The starting design is an antibody Fv, made of a heavy chain (HC) and a light chain (LC), modelled against a YozE family protein from Achromobacter. Every structure and every effect on binding described here comes from computation, with no measurement behind it. Residues are numbered sequentially along each chain, and those without an HC or LC label belong to the target.

Target: MKYTEFSQWLGQQRERNDPVGDLARDAFDDKRTYKLRSLAEWLSYLDSVGVGSGDAAALACKKAWAEYEAGLNW

Starting design: VH: QVQLQQSGAELMNPGASVKISCKSTGYNFVYYETEWVKQRPGHGLEWMGEILAGVGIINHNEKFKGKAIFTADASSNTAYMELSSLTSEDSAVYYCARLPAYKDEDEDYWGQGTLVTVSA VL: DVLMTQTPLSLPVSLGDQASISCRSSQTLLLSDVLIFLEWYLQKPGQSPKLLIYKASNRASGVPDRVSGSGSGTDFTLKISRVEAEDLGVYYCFQDLNDSPTFGGGTKLEIK

Modelled complex:
């Protein structure tokens, strides 16, 4: 499945009015992001397209992964 | 202009290996997957696998694990597919392609195809 | 693996006819209730394949209005309202929902 549990979770954040929402909307129609299975792979992809580790999108990505993992109840 | 240029036709002996190249121009090679597609004479298209060079992700059609190896050289914008242990079943035209990524991208680009013929 | 079943395998037509090609997937291709990872390709004789439709219903650049796609979930249709000579060839549906994309078996559109 091209669609991961994180990608499914992130797609549900598209209506948020914050940086995670911005990330969700940007990624939703980007077919390439659905192959990324970890935070490390997400950050590597962002870097490859010119988004450095200090950029708002990279920080939003770290926040999104932290929220996703916290929601797993484990 | 976006172009994928494949290496030329190959006539091979059974049991040999062949490496097909796919050189990309006109786009940021590391941003996109390179797809590999097999078409035997008189048959349909068969997806073999892909490589996303910017992240190092490789996905195979399970049928082609052990048959095909995908690599890329980002410095030359070139993807490669190596076929090993060739048999007559490997005689086909092989395409490389960049398929649409959807975000601002509704274009596909295909190489011209590389004919591999394995002698009987 | 997602199985893609196309019907018919061969579709003989007269020029000017409407043509309809069906594609069914063994799993839903709909993501988050809005995004569909279903594409249609045409391969004309002696040529590489070329995209016609992406996301089930969006025409690629340069594709004429008489070619349309529809469907959602597991059932998809490509229609040609008035077949012209340039439409002849083999049509493939293609799913790219996961890391194991697959083509349908193809439908040959040919003159009666």
């Amino acid at each position: 499945m091209k669609y991961t549990e994180f990608s499914q979770w992130l797609g549900q954040q598209r209506e948020r009015n914050d940086p995670v929402g911005d990330l969700a909307r940007d990624a939703f129609d980007d077919k390439r992001t659905y192959k990324l299975r970890s935070l490390a792979e997400w950050l590597s992809y962002l870097d490859s397209v010119g988004v450095g580790s200090g950029d708002a999108a990279a920080l939003a990505c770290k926040k999104a992964w932290a929220e996703y993992e916290a929601g797993l109840n484990w | 202009q976006v172009q994928l240029q494949q290496s030329g036709a190959e006539l091979m002996n059974p049991g040999a290996s062949v490496k097909i190249s796919c050189k990309s121009t006109g786009y940021n090679f590391v941003y996109y997957e390179t797809e590999w597609v097999k078409q035997r004479p008189g048959h349909g298209l068969e997806w073999m696998g892909e490589i996303l060079a910017g992240v190092g992700i490789i996905n195979h059609n399970e049928k082609f694990k052990g048959k095909a190896i995908f690599t890329a050289d980002a410095s030359s914008n070139t993807a490669y597919m190596e076929l090993s242990s060739l048999t007559s079943e490997d005689s086909a035209v092989y395409y490389c392609a960049r398929l649409p990524a959807y975000k601002d991208e509704d274009e596909d680009y295909w190489g011209q195809g590389t004919l591999v013929t394995v002698s009987a | 693996d997602v199985l893609m079943t196309q019907t018919p395998l061969s579709l003989p037509v007269s020029l000017g006819d409407q043509a309809s090609i069906s594609c069914r997937s063994s799993q839903t291709l709909l993501l988050s209730d809005v995004l569909i990872f279903l594409e249609w390709y045409l391969q004309k004789p002696g040529q590489s394949p070329k995209l016609l439709i992406y996301k089930a219903s969006n025409r690629a650049s340069g594709v004429p209005d008489r070619v349309s796609g529809s469907g959602s979930g597991t059932d998809f249709t490509l229609k040609i309202s008035r077949v012209e000579a340039e439409d002849l060839g083999v049509y493939y549906c293609f799913q790219d929902l996961n890391d194991s994309p697959t083509f349908g078996g193809g439908t040959k559109l040919e003159i009666k």

The binder sits over a largely helical, highly charged surface. HC E33, HC E50 and LC D96 form salt bridges with K35, while LC E39 and LC D96 pair with K31. The HC CDR3 loop hydrogen-bonds to the target backbone around D29 and K31. On one flank, LC CDR1 covers F28 and Y34; on the other, HC CDR2 rests against L36, E41, S44 and Y45.

## Variant 1: HC 101, HC 103 and LC 31

Swapping A to T at HC position 101, K to R at HC position 103 and L to I at LC position 31 is predicted to destabilize the complex. Originally HC A101 bonds to the K31 backbone, HC K103 pairs with D26, and LC L31 touches Y3 and Y34. The variant cannot be placed reliably, so contacts do not explain the result, and the starting design stays.

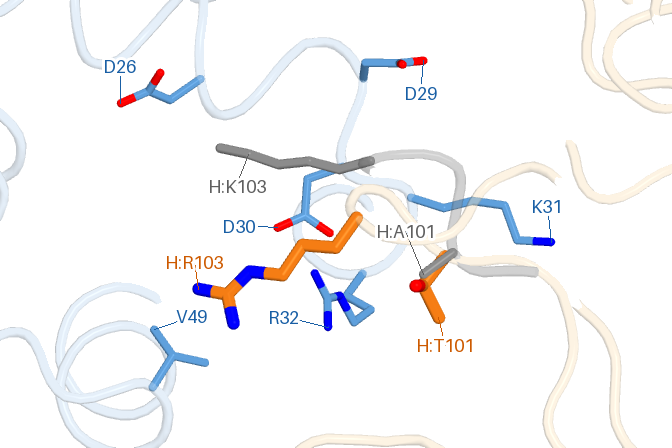
HC K103R and A101T are laid onto the earlier pose near D26, D29, K31 and R32, with old side chains gray, new ones orange and target residues blue. Each close-up shows one of several predicted models, with close polar atoms joined by dashes; the discussion ignores those that don't recur across predictions.

## Variant 2: HC 55, HC 102 and LC 96

With V to M at HC position 55, Y to Q at HC position 102 and D to W at LC position 96, the design scores below the start and is dropped. No dependable pose emerges. Tryptophan cannot make the salt bridges that LC D96 forms with K31 and K35, one plausible cost among the three swaps.

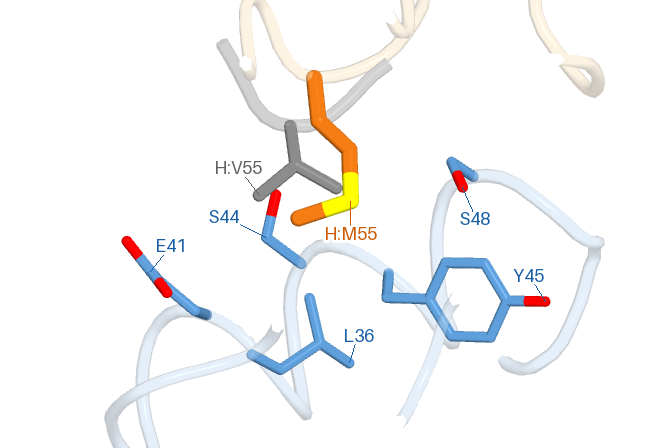
HC V55M is shown with L36, E41, S44 and Y45.

## Variant 3: HC 57 and LC 99

Predicted affinity is lower for I to Y at HC position 57 together with D to G at LC position 99. HC I57 lies against E41, and LC D99 pairs with R37, which glycine cannot do. The new pose is too uncertain to assign a cause, and neither swap is kept.

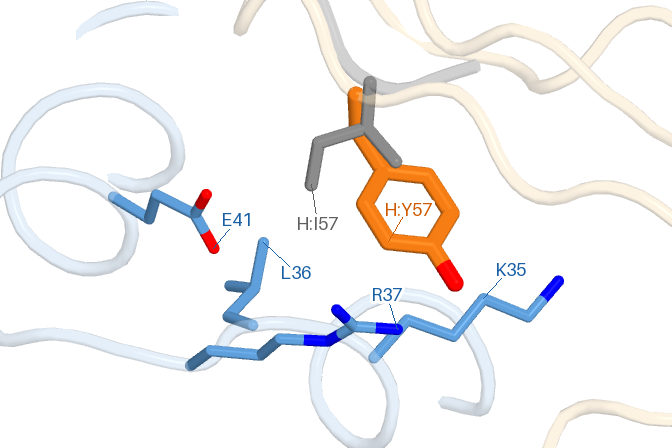
HC I57Y is shown with K35, L36, R37 and E41.

## Variant 4: LC 31 and LC 97

Changing L to I at LC position 31 and L to Y at LC position 97 scores level with the start, which remains the best design so far. LC I31 keeps Y34 and trades Y3 for F28, while LC S32 loses F28. LC position 97 only grazes the target either way. The packing seems rearranged with little net gain.

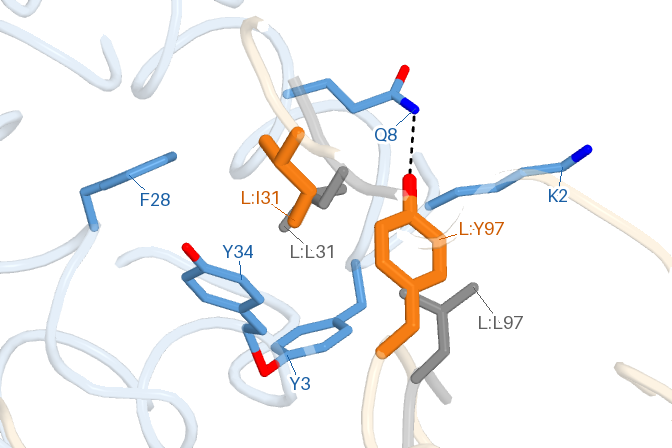
LC L31I and L97Y are shown with K2, Y3, F28 and Y34.

## Variant 5: HC 101 and LC 34

The pairing of A to T at HC position 101 with V to D at LC position 34 is predicted to stabilize the complex, and both carry forward. HC T101 keeps alanine's backbone bond to K31 and its contact with R32. LC D34 largely withdraws from F28, and HC Y102 loses D29. These contacts offer no clear explanation for the gain.

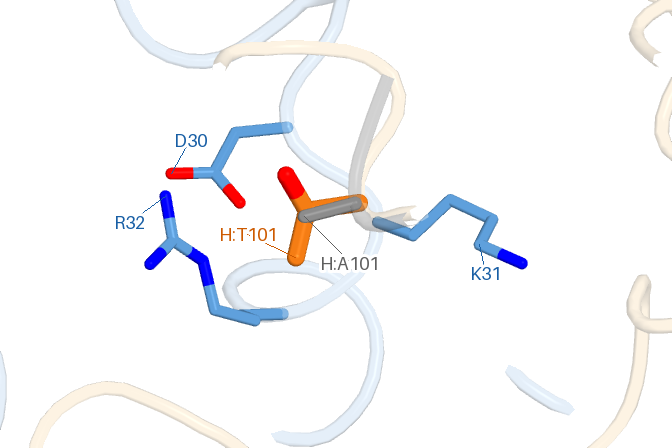
HC A101T is shown with D30, K31 and R32.

## Variant 6: HC 52 and LC 31

Swapping L to W at HC position 52 and L to I at LC position 31 scores above the best design so far, and both are kept. HC L52 has no stable contact, whereas tryptophan's broad ring reaches R32, L36 and Y45. Such a ring suits both hydrophobic neighbours and an arginine side chain. LC I31 holds Y34 but loses Y3. The tryptophan is the likelier contributor, though it is not tested alone.

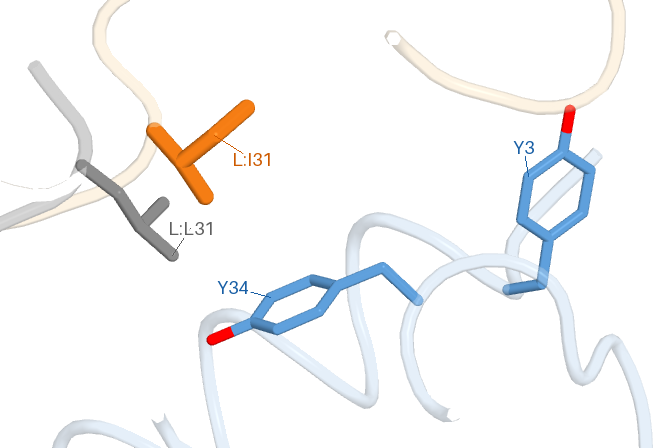
LC L31I is shown with Y3 and Y34.

## Variant 7: HC 32 and LC 101

Predicted affinity is about unchanged by Y to L at HC position 32 and P to L at LC position 101, so neither is adopted. HC position 32 only brushes R32 with either residue, and LC L101 loses proline's faint contact with K35. HC Y31 also loses its backbone bond to R32, apparently at little net cost.

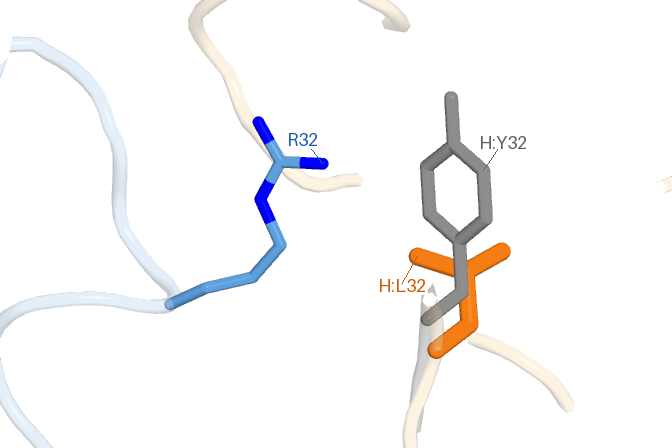
HC Y32L is shown with R32.

## Variant 8: HC 103, LC 96 and LC 101

Combining K to R at HC position 103, D to Q at LC position 96 and P to E at LC position 101 gives higher predicted affinity, and all three carry forward. HC R103 gives up lysine's bonds to D26 and D29, stays against D30 and hydrogen-bonds to Y45. LC Q96 exchanges salt bridges with K31 and K35 for packing on both and a bond to the K31 backbone. LC E101 supplies a new salt bridge to K35.

Moving the negative charge may let glutamine serve the backbone while K35 stays well paired. Notice too that the design now contains every swap from variant 1, so a swap's effect can depend on its company.

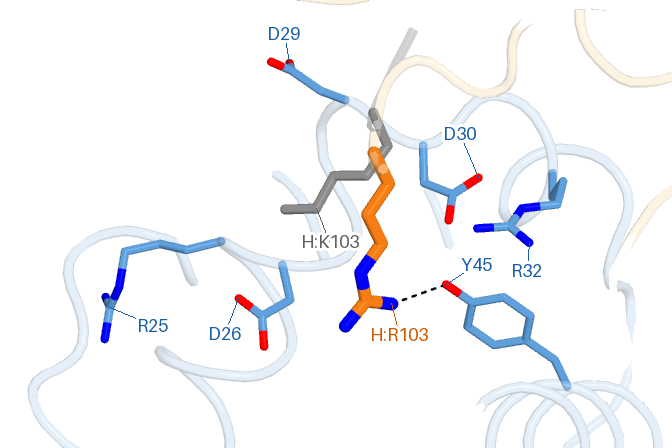
HC K103R is shown with D26, D29, D30 and Y45.

## Variant 9: LC 35 and LC 37

Changing L to I at LC position 35 and F to L at LC position 37 is predicted to destabilize the complex, and is set aside. LC I35 shifts from F28 to D29, LC L37 keeps K31 but loses Y34, and LC K55 loses its salt bridge with D29. Poorer coverage of the target's aromatic rings may be responsible.

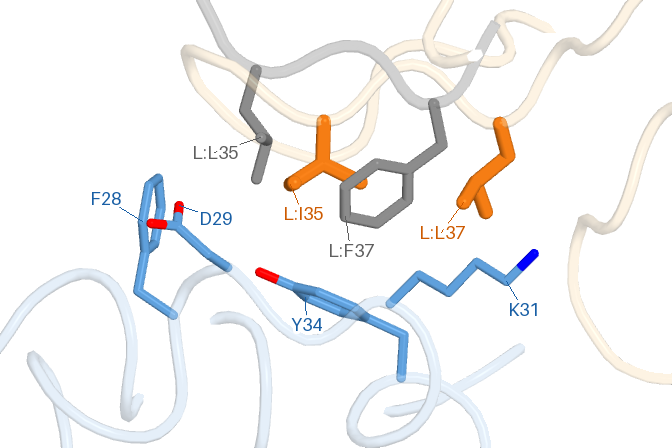
LC F37L and L35I are shown with F28, D29, K31 and Y34.

## Variant 10: LC 37 and LC 98

With F to L at LC position 37 and N to R at LC position 98, the variant scores below the best design so far and is dropped. Leucine again misses Y34 and now hardly reaches K31. LC N98 only skims the target, but arginine there lies against R37, bringing like charges together. Lost packing and repulsion could both contribute.

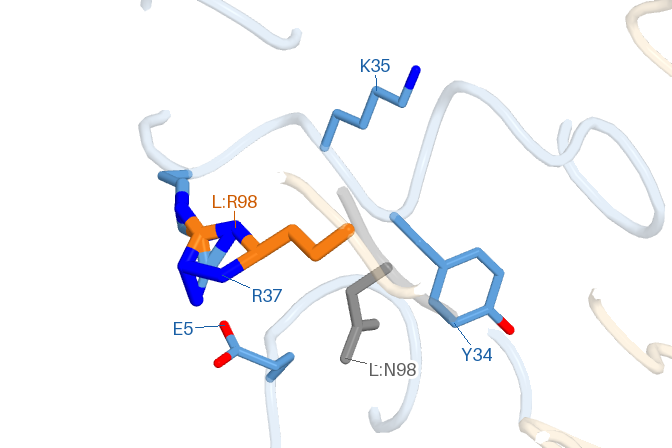
LC N98R is shown with Y34, K35 and R37.

## Variant 11: LC 31 and LC 35

Predicted affinity is lower with I to F at LC position 31 and L to I at LC position 35, so neither stays. LC F31 leaves Y34 for Y3, Q8 and F28, while LC I35 keeps F28. LC D34 takes over a salt bridge with R14 from LC D33, and LC Q96 loses its backbone bond to K31. The larger ring may displace the loop, and its wider reach brings no net benefit.

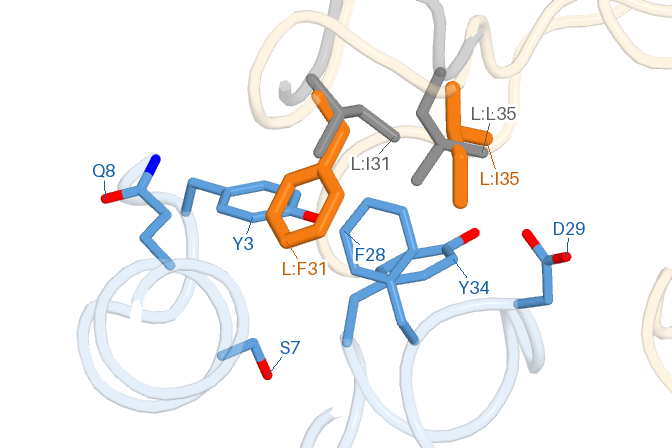
LC I31F and L35I are shown with Y3, Q8, F28 and Y34.

## Variant 12: HC 102 and HC 104

Swapping Y to H at HC position 102 and D to N at HC position 104 scores on a par with the best design so far, which stays. Histidine rests against K31 as tyrosine does. Neutral HC N104 loses aspartate's salt bridge with R32, suggesting that this pairing adds little, unless histidine compensates.

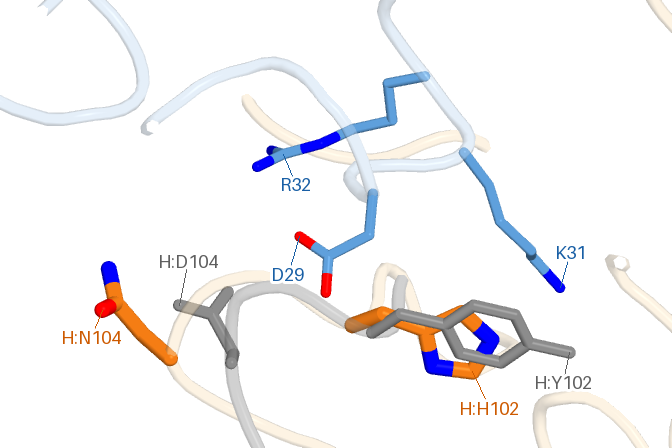
HC Y102H and D104N are shown with D29, K31 and R32.

## Variant 13: LC 99 and LC 101

The swaps D to E at LC position 99 and E to P at LC position 101 are predicted to destabilize the complex and are discarded. LC E99 preserves the salt bridge with R37, but proline removes the one with K35, and LC Q96 loses its backbone bond to K31. This suggests that LC E101 matters alongside LC Q96.

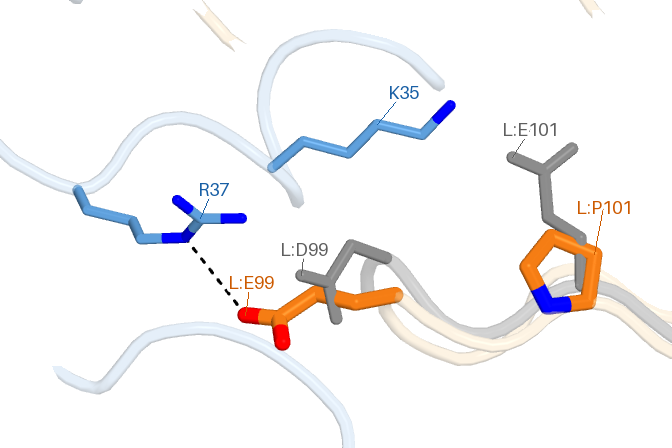
LC D99E and E101P are shown with K35 and R37.

## Variant 14: HC 54 and HC 103

Changing G to L at HC position 54 and R to Q at HC position 103 gives lower predicted affinity, and neither is kept. HC L54 gains S48, where glycine only grazes S44. HC Q103 still touches D30 but loses the bond to Y45. Removing positive charge beside an acidic stretch may hurt, as may losing glycine's backbone freedom.

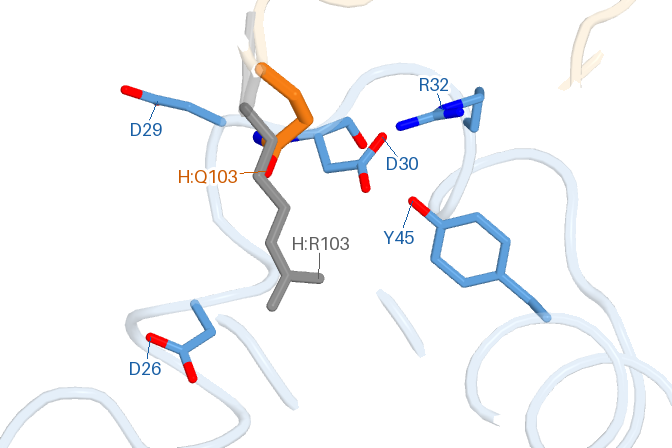
HC R103Q is shown with D26, D29, D30 and Y45.

## Variant 15: HC 32 and HC 52

With Y to N at HC position 32 and W to F at HC position 52, the design scores below the best design so far and is dropped. HC position 32 remains marginal. HC F52 retains R32 and Y45 but misses L36, which HC V55 picks up, and HC R103 loses its bond to Y45. The smaller ring probably fills this site less well.

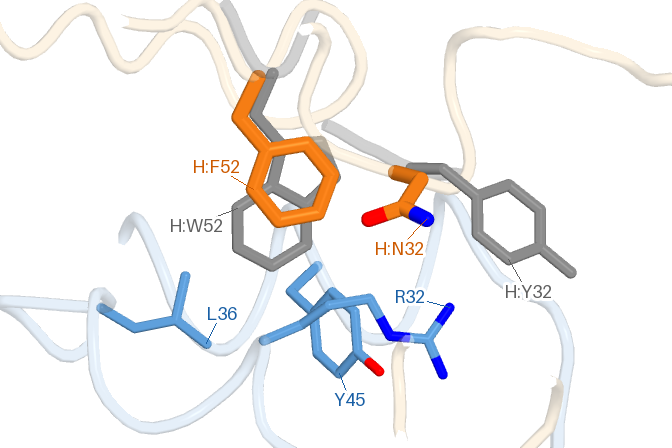
HC W52F and Y32N are shown with R32, L36 and Y45.

## What the target wants

The best design overall is variant 8, which scores far above the start, with a moderately confident predicted interface. It carries HC W52, T101 and R103, and LC I31, D34, Q96 and E101.

Final design: VH: QVQLQQSGAELMNPGASVKISCKSTGYNFVYYETEWVKQRPGHGLEWMGEIWAGVGIINHNEKFKGKAIFTADASSNTAYMELSSLTSEDSAVYYCARLPTYRDEDEDYWGQGTLVTVSA VL: DVLMTQTPLSLPVSLGDQASISCRSSQTLLISDDLIFLEWYLQKPGQSPKLLIYKASNRASGVPDRVSGSGSGTDFTLKISRVEAEDLGVYYCFQQLNDSETFGGGTKLEIK

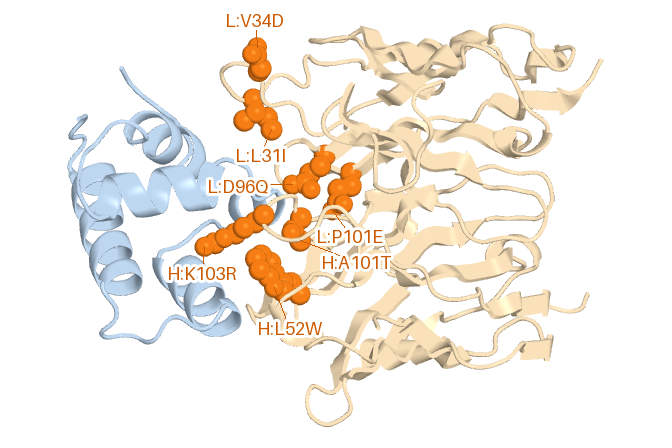
The final complex shows the target in pale blue, the binder in pale orange and the side chains changed from the start as orange spheres.

The predictions favor acidic side chains around the target's basic residues: HC E33, HC E50 and LC E101 at K35, LC E39 at K31, and LC D99 at R37. Positive charge suits the acidic stretch, with LC K55 at D29 and HC R103 beside D30. HC P100, HC T101 and LC Q96 supply hydrogen bonds around K31.

They also favor a large aromatic at HC position 52 spanning R32, L36 and Y45, and hydrophobic cover for F28 and Y34 from LC I31, L35 and F37. Because the swaps come in groups, these individual preferences remain inferences. The changes to avoid appear to be smaller side chains at HC position 52 or LC position 37, a bulky ring at LC position 31, positive charge beside R37, and loss of the charges at HC position 103 or LC position 101.